The target is a DUF4240 domain-containing protein from Micromonosporaceae, and the sequence used here may cover just one of its domains. The binder is a nanobody (VHH).

Target sequence: MGEATLSCSAVTVRSVDEYKFWGLIGECRQESGNNTELASRVLFRRLRTLDATGVTEFVRLWERARSRLSSWPVTDAACLLLGPVKEEDLCQIQDWIISYGRTAVERISADPDNLIDLAADAGNARAQWFDEFMTEAHIVVSGAWPLGYDPDGPEDLTGERADLRDPATAHRQFPRLAAFRHDHPERGLPELR

Starting nanobody: QVQLQESGGGLVQAGGSLRLSCTTSGFKSRHGYHSWFRQAPGEEREFVGAISFLELFLDYADSVKGRFTISRDNAKNTFYLQMNSLKTEDTAVYYCAKADYGKLPNEESDPDYWGQGTQVTVSS

The site is largely helical, with the target's acidic D131, E132 and E136 among its hydrophobic F44, F133, I139 and V140. Target loops add W129, W145, P151 and D152. Residues are numbered sequentially along each chain, rather than by an antibody scheme.

All structures and outcomes here come from computer predictions assessed at the interface, not from measurements. Each candidate is made from, and compared with, the best design so far, called the template.

## Candidate 1

What happens when the nanobody takes K28T in CDR1 and F57Y in CDR2?

The pair ranks worse and is dropped. In the template, K28 has no lasting contact and F57 only grazes the target's E136. The edited binder cannot be placed reliably, and those sparse contacts do not explain why.

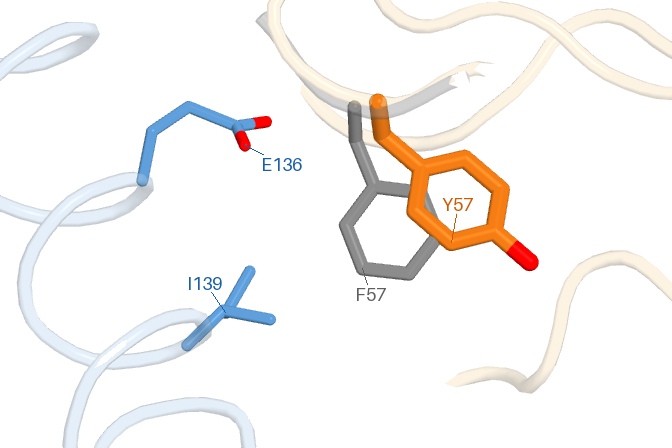
F57Y near the target's E136 and I139, with the old side chain gray, the new one orange and target residues blue. In every panel, a dashed line is a polar contact in that particular model; the text goes by what most predictions agree on, which may be fewer bonds.

## Candidate 2

How do L56A and F57K, both in CDR2, fare?

They are predicted to be harmful, so the template stays. L56 rests against the target's F44, F133 and E136, and alanine would probably cover less of that surface. With no dependable model of the new complex, the lysine's share cannot be separated out.

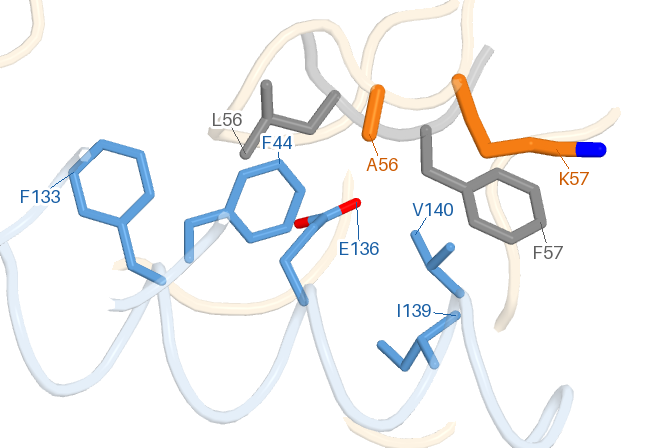
L56A and F57K with the target's F44, F133, E136, I139 and V140.

## Candidate 3

What about F57R in CDR2 with G102F in CDR3?

Predicted affinity rises, and this becomes the template. Where F57 hardly reached the target's E136, R57 forms a salt bridge with it and also lies against I139. F102 turns glycine's glancing contact with the target's W145 into real packing, as suits two aromatic side chains. The binder's H31 also gains a hydrogen bond to the target's T135. Either edit could account for the gain.

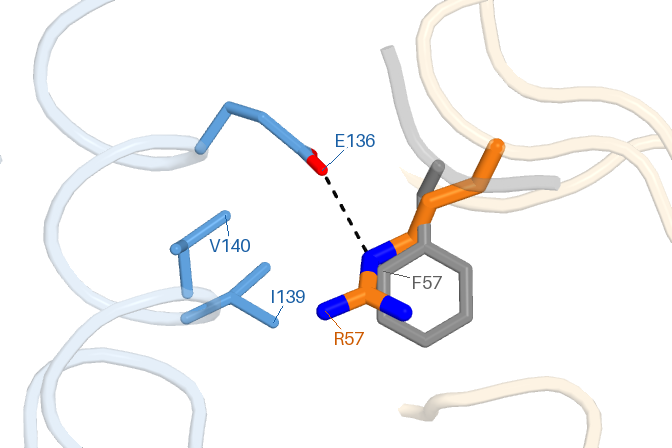
F57R beside the target's E136, I139 and V140.

## Candidate 4

Where do L54S and R57Y, both in CDR2, leave the design?

It comes out ahead in the prediction, and both edits carry forward. L54 lay against the target's W129, E132 and F133. The smaller S54 sits against F44 and F133 and hydrogen-bonds to E136 through both backbone and side chain. Y57 gives up the salt bridge and makes no consistent contact.

Elsewhere, the binder's S52 gains a hydrogen bond to E136, and its F27 reaches the target's E88 and D152. Its H31 loses the bond to T135, and its L56 leaves F133 and E136. The new hydrogen bonds around E136 plausibly outweigh these losses, though the two edits are not tested separately.

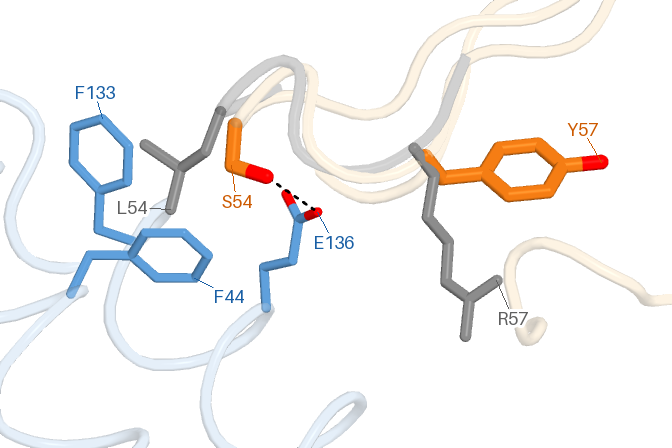
L54S and R57Y with the target's F44, F133 and E136, the old binder overlaid on the new pose.

## Candidate 5

What follows from H31Y in CDR1 and S54V in CDR2?

Predicted affinity falls sharply, and neither is kept. H31 hydrogen-bonds to the target's D131 and nestles among E132, T135, W145 and P151. Tyrosine may be too large there, while valine lacks the hydroxyl that S54 offers E136. Both reasons are inferences, since no trustworthy complex emerges.

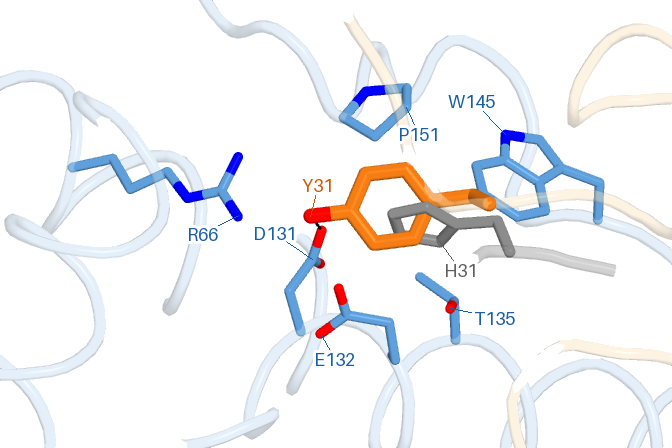
H31Y among the target's D131, E132, T135, W145 and P151.

## Candidate 6

How does the template respond to H31L in CDR1 and F53R in CDR2?

The candidate ranks far worse and is set aside, its position on the target unresolved. Leucine cannot reproduce the hydrogen bond from H31 to the target's D131. Arginine removes a ring that lies against the target's W129, E132 and F133. Either loss might be enough.

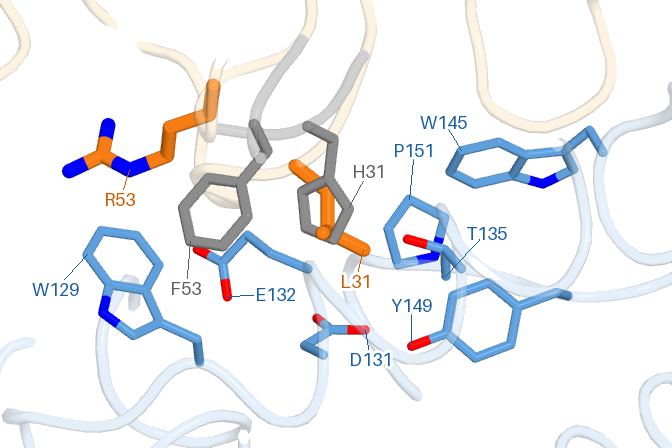
H31L and F53R with target residues including W129, D131, E132 and W145.

## Candidate 7

Does Y57F, which removes a hydroxyl from CDR2, make a difference?

It is predicted to be harmless but no help, so Y57 stays. Unlike the tyrosine, F57 settles against the target's E136 and V140. The binder's K28 meets the target's E88 and its H31 regains the bond to T135, but its F27 leaves E88 and D152. These gains and losses may simply cancel.

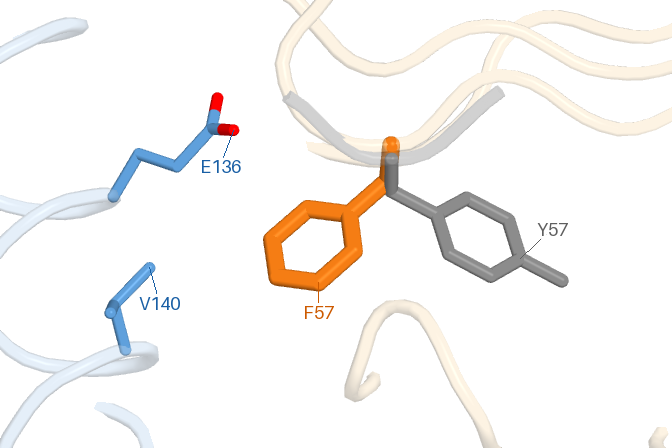
Y57F next to the target's E136 and V140.

## Candidate 8

What does S52R do in CDR2?

It comes out behind in the prediction, and serine is retained. Arginine replaces the hydrogen bond to the target's E136 with packing and a salt bridge. Among other shifts, the binder's F53 loses its backbone hydrogen bond to E136, and its F27 leaves the target's E88 and D152. A matching charge apparently does not repay the disturbance caused by a long side chain.

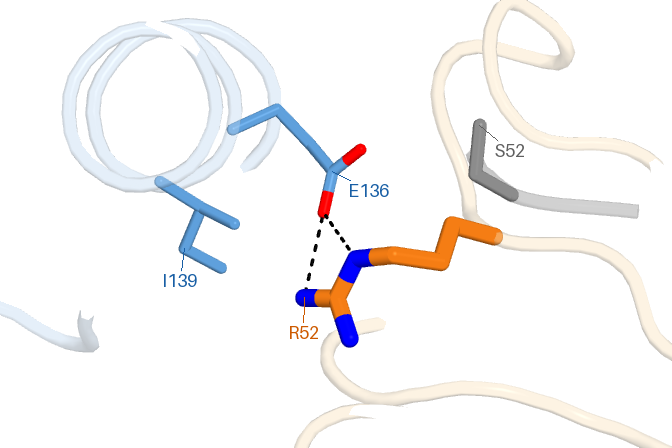
S52R with the target's E136 and I139.

## Candidate 9

How do G26K in CDR1 and F102E in CDR3 compare with the template?

They rank about level with it and are not adopted. K26 forms a salt bridge with the target's E88, where glycine had no regular partner. E102 leans on the target's W145 as phenylalanine did. Position 102 may therefore not need a ring, although one edit could be masking the other.

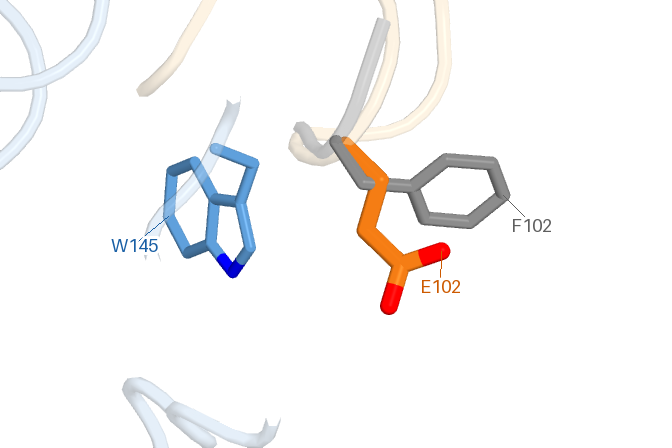
F102E beside the target's W145.

## Candidate 10

What if S54L in CDR2 and F102G in CDR3 restore two starting residues?

The pair is predicted to be very harmful and is discarded, with no clear binding arrangement. Leucine removes the hydroxyl that bonds to the target's E136, and glycine removes the side chain resting on W145. Yet the starting design accommodates both residues and differs from this candidate only at position 57, so their effect probably depends on their surroundings.

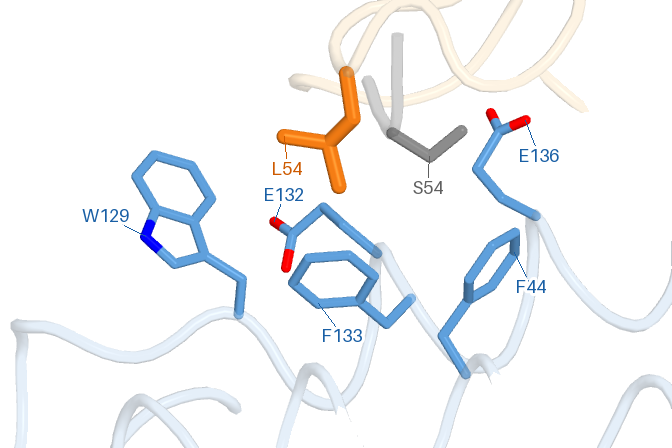
S54L with the target's F44, W129, E132, F133 and E136.

## Candidate 11

And if S54L is paired with L56A, also in CDR2?

This candidate lands far behind in the prediction, leaving the template unchanged. Besides losing the serine hydroxyl, it trims a leucine that now lies against the target's F44, R48 and V140. CDR2 may lose polar and hydrophobic support together, but the modelled complex is too uncertain to show it.

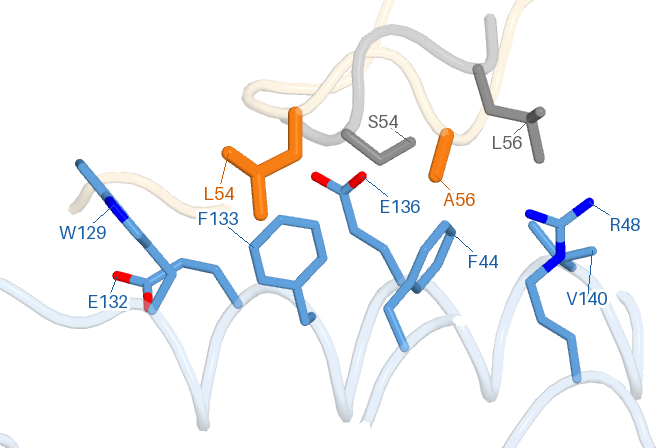
S54L and L56A with target residues including F44, R48, F133, E136 and V140.

## Candidate 12

What comes of F53Y, which adds a hydroxyl to CDR2?

Predicted affinity falls steeply, so F53 remains. Its ring fits against the target's W129, E132 and F133 while its backbone bonds to E136. The variant has no convincing placement, which suggests that this largely aromatic niche lacks either room or a partner for the hydroxyl.

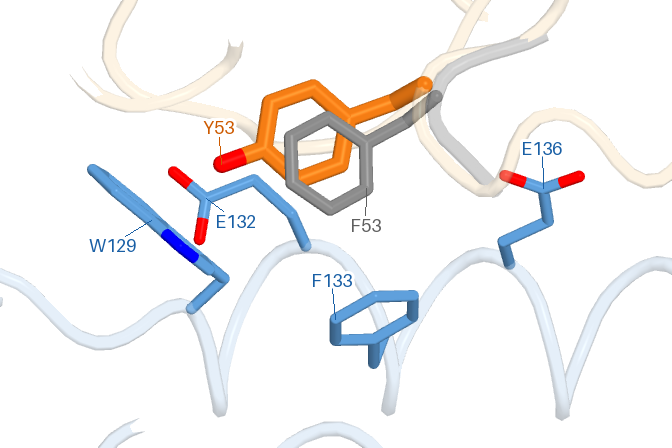
F53Y overlaid on the template's pose, with the target's W129, E132, F133 and E136.

## Candidate 13

How does S54R in CDR2 fare on its own?

It ranks far worse and is not kept. Arginine could in principle pair with the target's E136, but serine makes its bonds while tucked against F44 and F133. The long, charged side chain probably suits that spot poorly, though no reliable structure confirms this.

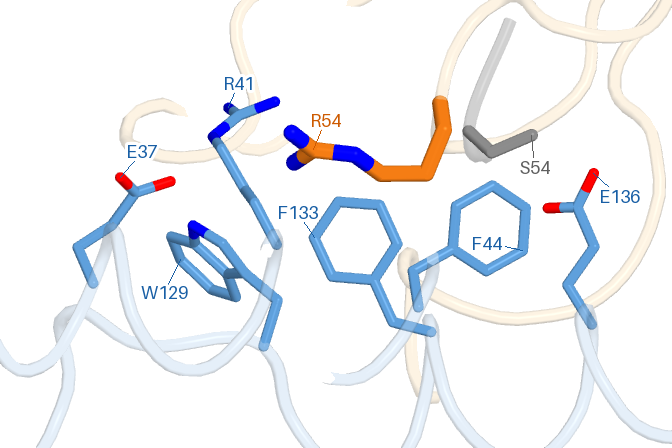
S54R overlaid on the template's pose, with target residues including R41, F44, F133 and E136.

## Candidate 14

What is the effect of R30K in CDR1 with S54N in CDR2?

Together they are predicted to be strongly harmful, and the template stands. R30 lies against the target's W129 and forms a salt bridge with E132. Lysine keeps the charge but changes the shape, and asparagine is polar like serine but bulkier. Geometry may be the problem, but the binder's placement is uncertain and neither edit is isolated.

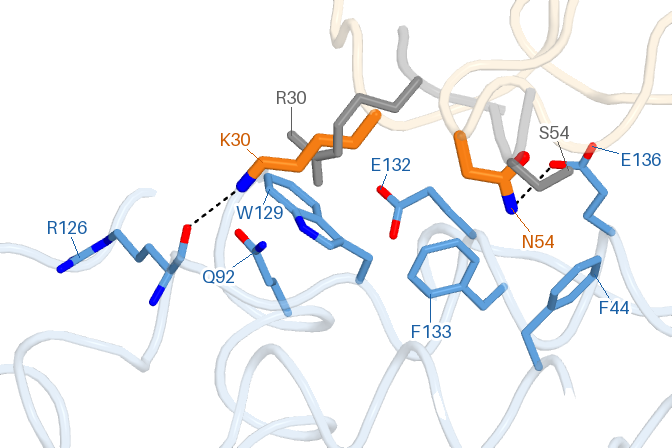
S54N and R30K with target residues including F44, W129, E132, F133 and E136.

## Candidate 15

Where does F27H in CDR1 take the design?

It ranks far better and becomes the template. F27 lay against the target's acidic E87, E88 and D152, while H27 both touches D152 and hydrogen-bonds to it. The binder's K28 also gains a hydrogen bond to the backbone of the target's P151. A polar ring seems to suit this acidic patch better, even though the binder's R30 loses its salt bridge to E132 and its H31 leaves P151.

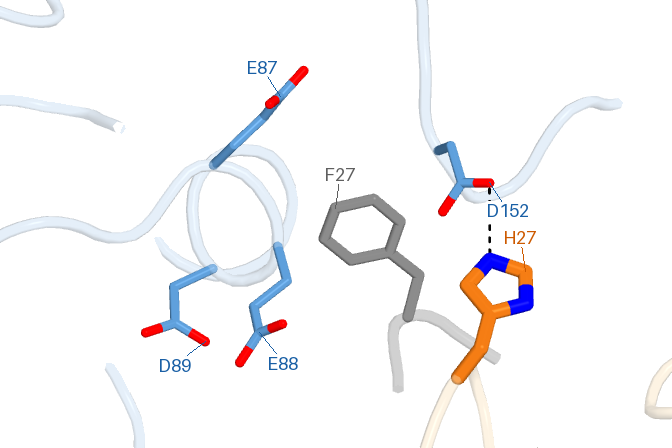
F27H with the target's E87, E88, D89 and D152.

## What the predictions favor

Candidate 15 is the best design overall. It carries F27H, L54S, F57Y and G102F relative to the start, ranks far better than it, and has a confidently predicted interface.

Final nanobody: QVQLQESGGGLVQAGGSLRLSCTTSGHKSRHGYHSWFRQAPGEEREFVGAISFSELYLDYADSVKGRFTISRDNAKNTFYLQMNSLKTEDTAVYYCAKADYFKLPNEESDPDYWGQGTQVTVSS

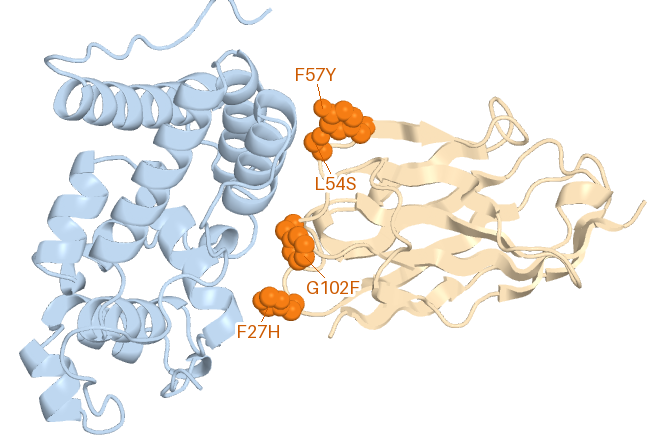
The whole final complex, with the target pale blue, the binder pale orange and side chains that differ from the start as orange spheres.

In CDR2, the predictions favor small hydrogen-bonding residues at 52 and 54, where serines join the loop's backbone in holding the target's E136. Hydrophobic residues lie alongside, with the binder's F53 on the target's W129 and F133, and its L56 on F44 and V140. With S54 present, position 57 accepts tyrosine or phenylalanine.

In CDR1, they favor polar partners for the target's acids: H27 and K28 for D152, and H31 for D131, with R30 resting on W129 and E132. In CDR3, Y101 and F102 cover the target's W145, though a ring at 102 may be optional, and L104 meets the target's I139, G143 and A144.

The clearest things to avoid are arginine at binder position 52 or 54 and tyrosine at 53. Other replacements of S54, along with changes to K28, R30, H31 or L56, also rank worse, but that evidence comes only from paired edits.